Side-chain substitutions in a minibinder against ribosomal protein uL22

The target is large ribosomal subunit protein uL22 from the Parcubacteria group.

Target sequence: MTKITAQLNSLRIAPRKVRIVADLIKGMEARDAEHQLRFLAKGASRPLLKLIKSAIANAHHNAGIKSDEPLVIRDLRVDEGRTLKRFMPRARGRATTIRKRTSNILLVLEPRVLSKSADAKRK

Starting binder sequence: SNAALLRAVAAEAAKIEDKELGRDIIEFFRAKLNGEEGYLEDVADADDDEDERELMLILFMRYLRDRGRNYSPEKIRENFRKVFDVYIANQ

Computed backbone of the complex, before any changes:
């Protein structure tokens, strides 16, 4: 069983926002997920699109998976990273605390086996 | 109020040519406003109205997937945005 992993750590997007997008594409074929994310075009969709494209390239170059073999998003895990704090001075001596959450993302792809013949057996 | 907001959403959704999609949009907002389980995550982390619009669209697409609906993504985005604009204006 061949697994292709890719990680994106310290993404400056809140985990809740990332999970909304990730749960849309989890379980999809990677090509379909690519098209879906390209259509959405904003927020967490762009970093996830880049991550999927990188993982597909790794599958082809490093794991020897043929370019026409479908890949499935087996897992797309989003963990909470650091929360960054910023202080913004405002008028009349006030200061506002702004919290910027970050995410750590693990993507797992695997080949989808498409076979209807007896020679689909192991080699 | 939530009833007035839902009436505004429903009125806008009624203009949608694909009546089945219009009903799906109305039901999505009804479920959200009534706090019904499972399909609606809190978008409290949205940075602005545009960010909230995109997050809500993605939640609607998940809602449709879970119900086996198969609309084109372009049709979904175009019609959902029109109704969402009414939703945000009437909060």
């Amino acid at each position: 069983m061949t697994k292709i992993t890719a990680q994106l750590n310290s993404l400056r997007i809140a985990p809740r926002k990332v999970r909304i997008v990730a749960d849309l594409i989890k379980g999809m074929e990677a090509r379909d997920a690519e098209h879906q994310l390209r259509f959405l075009a904003k927020g967490a969709s762009r970093p996830l699109l880049k991550l999927i494209k990188s993982a597909i390239a790794n599958a082809h170059h490093n794991a020897g998976i043929k370019s026409d073999e479908p890949l499935v998003i087996r897992d797309l895990r989003v963990d909470e990273g650091r929360t960054l704090k910023r202080f913004m001075p405002r008028a009349r001596g006030r200061a506002t605390t702004i919290r910027k959450r970050t995410s750590n993302i693990l993507l797992v792809l695997e080949p989808r086996v498409l076979s209807k013949s007896a020679d689909a057996k192991r080699k | 109020s939530n009833a007035a907001l839902l009436r505004a959403v429903a009125a806008e959704a009624a203009k949608i040519e694909d009546k089945e999609l219009g009903r799906d949009i109305i039901e999505f907002f009804r479920a959200k406003l009534n706090g019904e389980e499972g399909y609606l995550e809190d978008v409290a982390d949205a940075d602005d109205d545009e960010d909230e619009r995109e997050l809500m669209l993605i939640l609607f697409m998940r809602y449709l997937r879970d119900r086996g609906r198969n609309y084109s993504p372009e049709k979904i985005r175009e019609n959902f945005r029109k109704v969402f604009d009414v939703y945000i204006a009437n909060q």

Every structure here is predicted, and every binding outcome is computed from those structures rather than measured.

1. Problem: The first template, the starting binder, has no reliable placement on the target. E41D and A44M alter its helix 3, and D47A the following loop. In which direction, if any, does binding move? Solution: Downward: predicted binding deteriorates, and the template stays. This variant also lacks a dependable pose, so no contacts explain the decline.

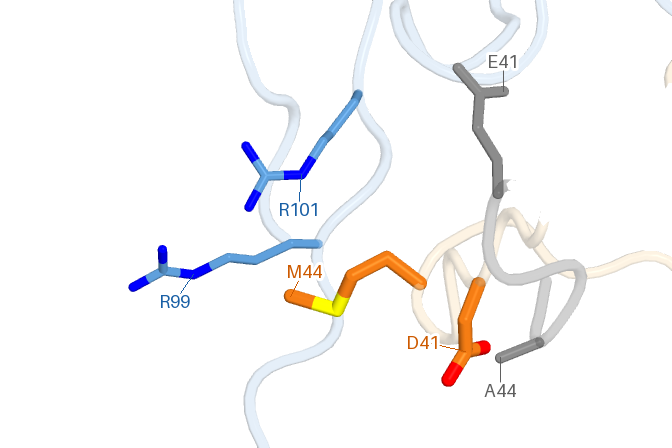
An overlay shows A44M and E41D near target R99 and R101, with old side chains gray, new ones orange and target residues blue. Throughout, dashed lines are the polar contacts of just the one model drawn; the description keeps to bonds found in a majority of the models.

2. Problem: E50D and L57K change binder helix 4, and E74N changes helix 5, all at positions without established contacts. Should this variant be considered a downgrade? Solution: Yes, a predicted downgrade, and it is set aside. Its placement remains uncertain, and the effects of the three substitutions cannot be separated.

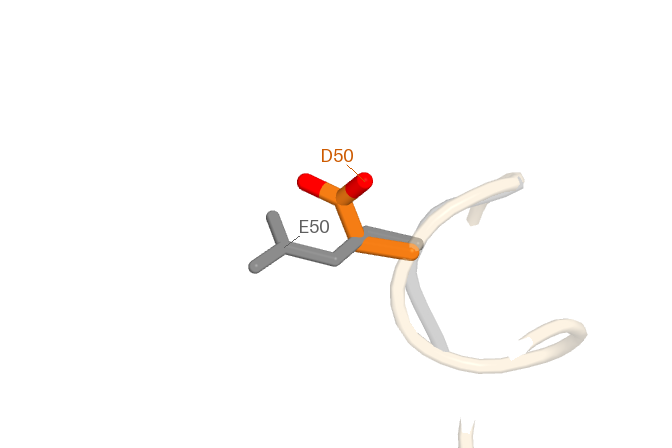
An overlay shows E50D, with no target residue close enough to draw.

3. Problem: R62K and R65K exchange arginines for lysines in helix 4 of the still unplaced binder, while E74D shortens an acid in helix 5. What follows for target engagement? Solution: Weaker engagement is predicted, so the starting design remains the template. All charges are preserved, and without a trustworthy pose the cause is unclear.

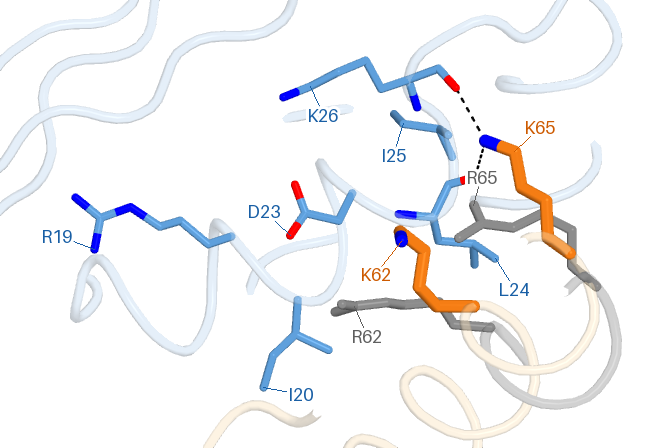
R62K and R65K appear with target R19, I20 and D23 through K26.

4. Problem: D42Q replaces an acid in binder helix 3, whose contacts are undefined, with a longer, neutral amide. Which way does binding go? Solution: Upward: predicted binding improves greatly, and this variant becomes the template. The binder now takes a well-defined position, with its Q42 against target I20. Glutamine plausibly suits that hydrophobic neighbor better than aspartate, whose charge is costly to shield from water.

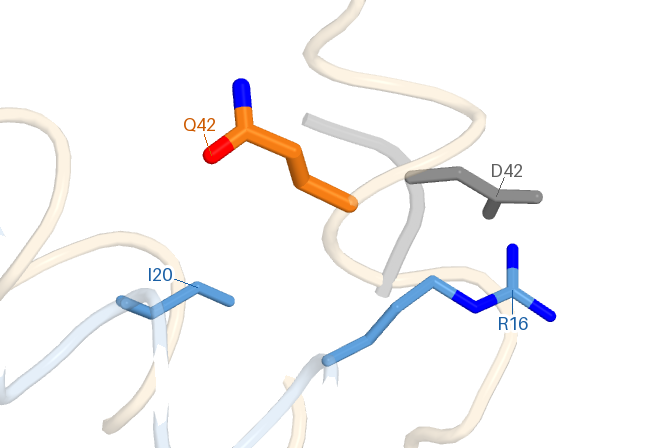
D42Q is shown beside target R16 and I20.

5. Problem: Binder loop residue D45 forms a salt bridge with target R16 and a backbone hydrogen bond to K17, and rests against A14 and K17. Binder L57, in helix 4, grazes target L40. Is D45Q with L57V a step down? Solution: Yes, a large predicted step down, and neither is kept. The pose becomes unreliable. Losing the salt bridge is a likely cause, although L57V may contribute.

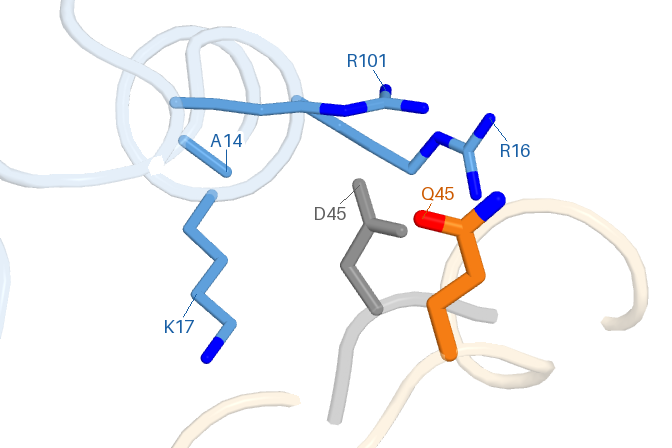
D45Q is shown with target A14, R16, K17 and R101.

6. Problem: In binder helix 4, M61 lies against target L24 and Q36; in helix 5, E74 meets target F39. How do M61R and E74D affect engagement? Solution: Much weaker engagement is expected, and the template stands. No convincing arrangement survives. Arginine probably brings charge into a largely nonpolar contact, but its effect is not isolated.

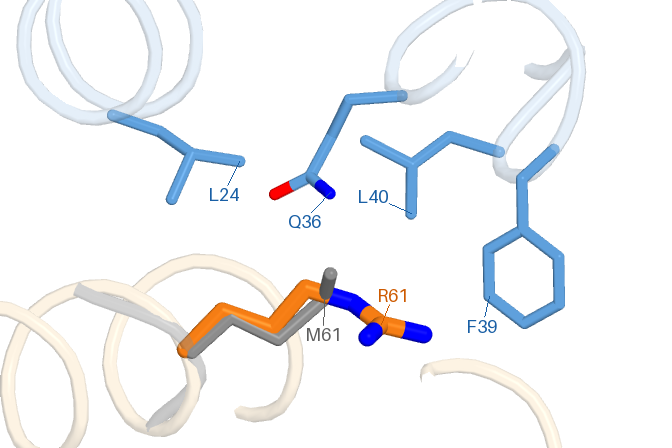
M61R is overlaid on the template pose near target L24, Q36, F39 and L40.

7. Problem: R69L makes a binder loop position hydrophobic, replacing an arginine with no persistent target contact. Does binding rise, fall or hold? Solution: Predicted binding falls, so the template is unchanged. L69 finds no lasting partner either. Binder D45 and R65 gain packing against target R16 and L24, respectively. However, binder L55 loses target K17, binder M61 loses target Q36, and binder R65 loses its hydrogen bond to target K26. The cost may therefore be indirect.

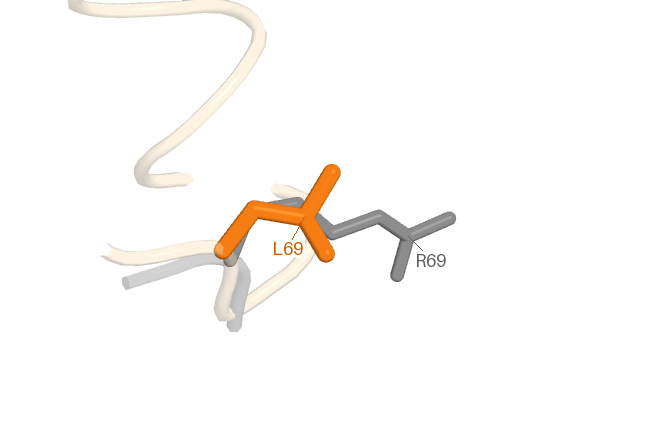
R69L is shown with no target residue within drawing range.

8. Problem: From binder helix 4, R65 hydrogen-bonds to the target backbone at L24 and K26 and leans on M28. Binder P73, in helix 5, touches target F39. Does R65Y with P73W count as a downgrade? Solution: Yes, a severe one in the prediction, and both are dropped. The binder has no settled placement. Tyrosine may fail to replace arginine's hydrogen bonds, and the bulky tryptophan may fit poorly.

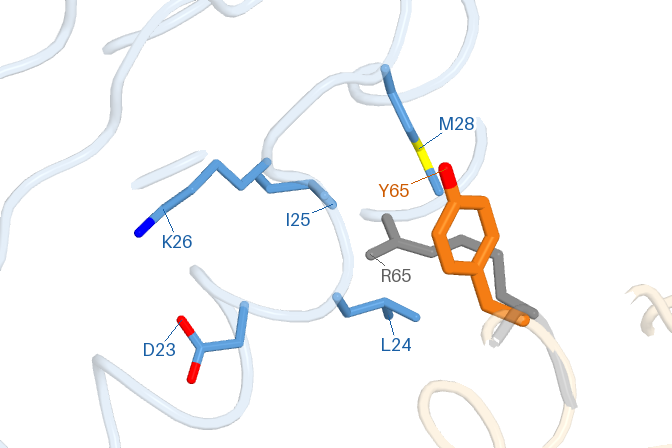
R65Y is overlaid on the template pose near target D23 through K26 and M28.

9. Problem: D45Y puts an aromatic ring in place of the binder loop acid that pairs with target R16 and contacts A14 and K17. What happens to engagement? Solution: Computed engagement is far weaker, and D45 stays. Y45 lies against target R16, but the salt bridge and the other contacts disappear. Binder E41 also loses its backbone hydrogen bond to target R16, although binder M61 gains target L40. This basic patch apparently needs a negative charge more than added bulk.

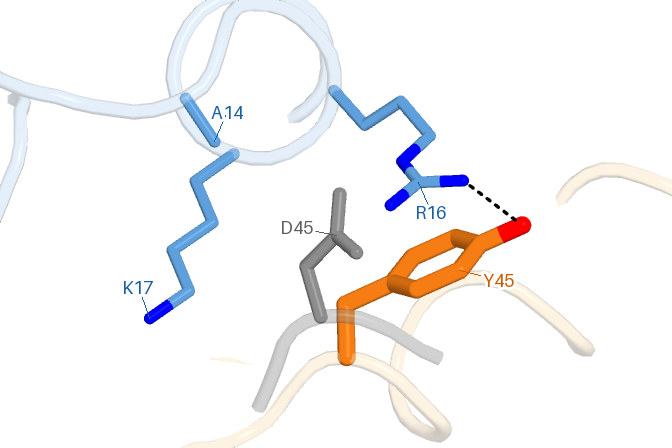
D45Y appears beside target A14, R16 and K17.

10. Problem: Binder I58, in helix 4, nestles among target I20, V21, L24 and L40. Binder loop residue R69 has no regular partner, while R77, in helix 5, touches target F39 and hydrogen-bonds to its backbone. Where do I58V, R69L and R77A take binding? Solution: Sharply upward in the prediction, and all three enter the template. V58 keeps the same neighbors, while A77 only brushes target F39. Binder E54 gains a hydrogen bond to the backbone of target A41, binder L57 settles against target L40, and binder D45 shifts its packing from target K17 to R16. Smaller side chains may let helix 4 seat better, but no substitution can be credited alone.

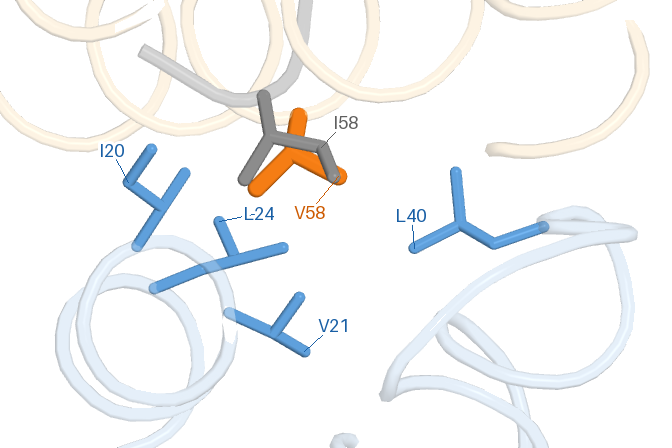
I58V is shown among target I20, V21, L24 and L40.

11. Problem: Binder M61 now contacts target L24, Q36 and L40, whereas binder K82, in helix 5, has no consistent contact. Is M61F with K82R a downgrade? Solution: Yes, a modelled downgrade, and neither is retained. F61 keeps methionine's partners, and R82 gains none. Binder R62 and R65 gain hydrogen bonds to the target backbone at I20 and D23, respectively, but R65 loses target K26 and M28, and binder D45 loses its packing against target R16. The rigid ring may nudge neighboring contacts out of place, though K82R is not excluded.

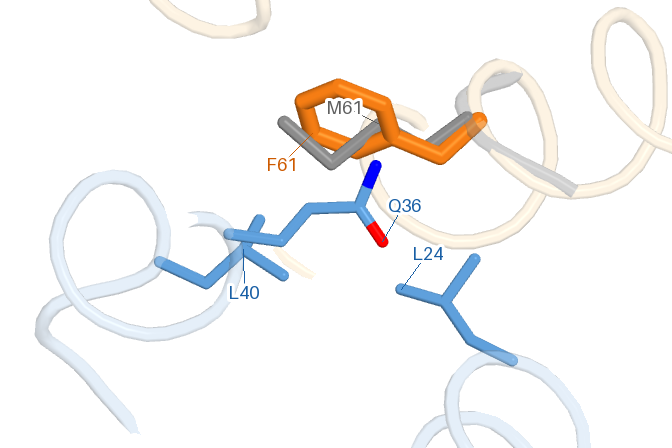
M61F appears with target L24, Q36 and L40.

12. Problem: R65Y alone replaces the binder's helix 4 arginine, which reaches target M28 and the backbone at L24 and K26. What is the consequence for engagement? Solution: Predicted engagement weakens, so R65 remains. Y65 still touches target M28 but makes neither hydrogen bond, and binder D45 loses packing against target R16. Backbone carbonyls here probably favor a flexible, positively charged hydrogen-bond donor.

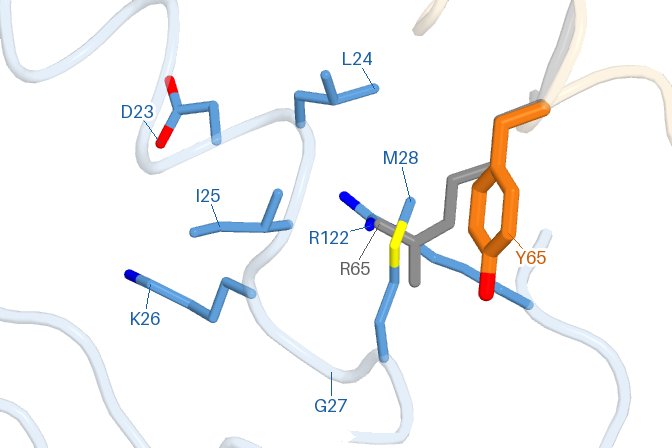
R65Y is shown with target D23 through M28 and R122.

13. Problem: In binder helix 4, L59F enlarges a residue touching target I20, and R65K changes the partner of target L24, K26 and M28. In which direction does binding shift? Solution: Downward: modelled binding deteriorates, and the template holds. Both new residues preserve the old contacts, and binder R62 adds a hydrogen bond to the backbone of target I20. The contacts do not account for this result.

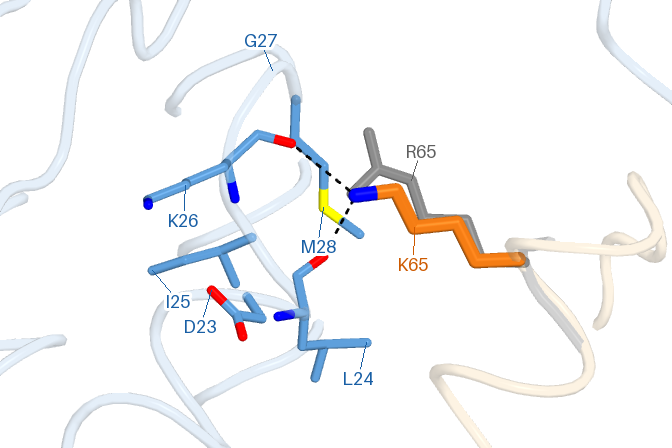
R65K appears beside target D23 through M28.

14. Problem: Binder E54 hydrogen-bonds to the backbone of target A41 and lies against K42. Further along binder helix 4, M61 covers target L24, Q36 and L40, and binder R65 reaches target L24, K26 and M28. Are E54K, M61S and R65K together a step down? Solution: Yes, a steep predicted drop, and none is adopted. The pose is no longer dependable. K54 may repel target K42, and serine may leave the hydrophobic patch poorly covered.

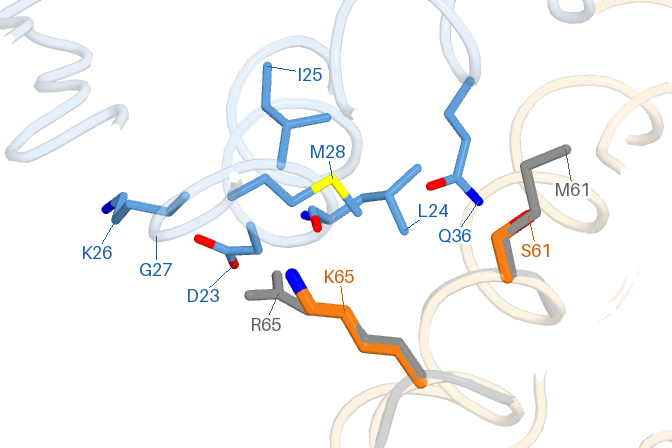
M61S and R65K are overlaid on the template pose near target D23 through M28 and Q36.

15. Problem: M61D and R65K alter the same binder helix 4 residues around target L24, while R81K replaces a helix 5 arginine that hydrogen-bonds to the backbone of target F39. How does engagement respond? Solution: It is expected to be far weaker, and the template is retained. The variant cannot be placed reliably. An acid beside target L24 and L40 is a plausible cause, though either lysine could share responsibility.

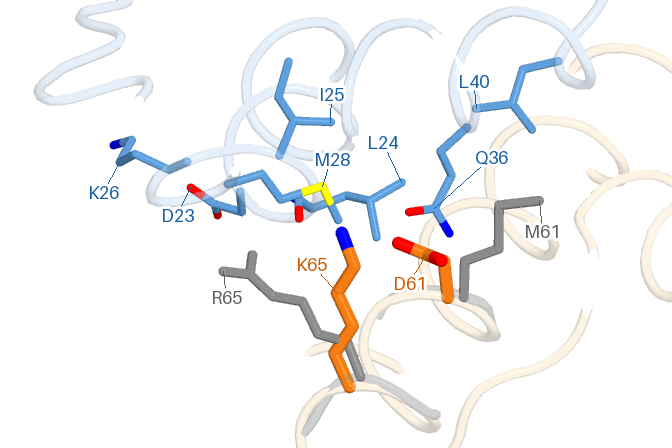
M61D and R65K are overlaid on the template pose near target L24, K26, M28, Q36 and L40.

16. Problem: In binder helix 4, L57 touches target L40, and binder R62 lies across target D23 and L24. Which way do L57I and R62K move binding? Solution: Upward: predicted binding improves, and both join the template. I57 and K62 keep the same partners, while binder D45 shifts its packing from target R16 back to K17. A subtly better fit is possible, but the contacts reveal neither the reason nor which substitution matters.

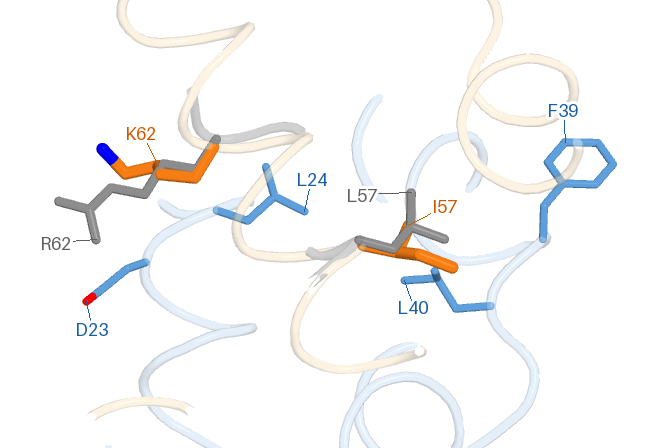
L57I and R62K appear with target D23, L24, F39 and L40.

The best design overall is variant 16, which carries D42Q, L57I, I58V, R62K, R69L and R77A. It has a confidently modelled interface and is predicted to bind far better than the start.

Final binder sequence: SNAALLRAVAAEAAKIEDKELGRDIIEFFRAKLNGEEGYLEQVADADDDEDERELMIVLFMKYLRDRGLNYSPEKIAENFRKVFDVYIANQ

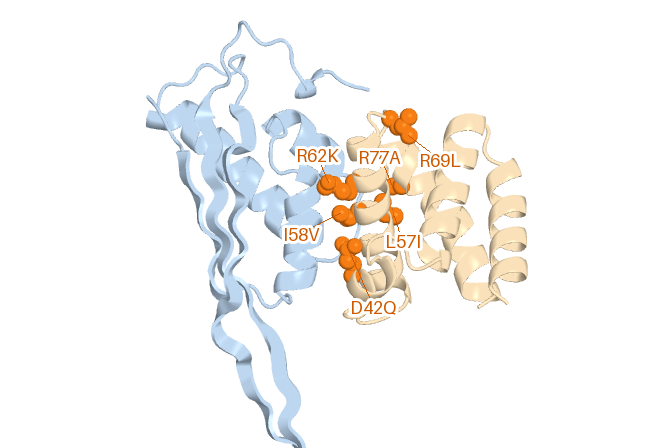
The final complex shows the target in pale blue and the binder in pale orange, with side chains that differ from the start as orange spheres.

The predictions favor a binder whose helix 4 lays aliphatic side chains (I57, V58, L59 and M61) over target I20, V21, L24 and L40, with binder K62 across target D23 and L24. Acids flank this core: binder D45 pairs with target R16, binder D47 and D51 with target K17, and binder D48 with target K42. Binder E54 hydrogen-bonds to the target backbone at A41, binder R65 at L24 and K26, and binder R81 at F39. At binder position 42, glutamine is strongly favored over aspartate, although it is not among the final contacts.

The predictions argue most directly against tyrosine at binder positions 45 and 65. Charged, small polar or aromatic replacements for binder M61 also look unfavorable, though each comes with other substitutions. R69L is unfavorable alone, so its presence in the final design is no reason to copy it.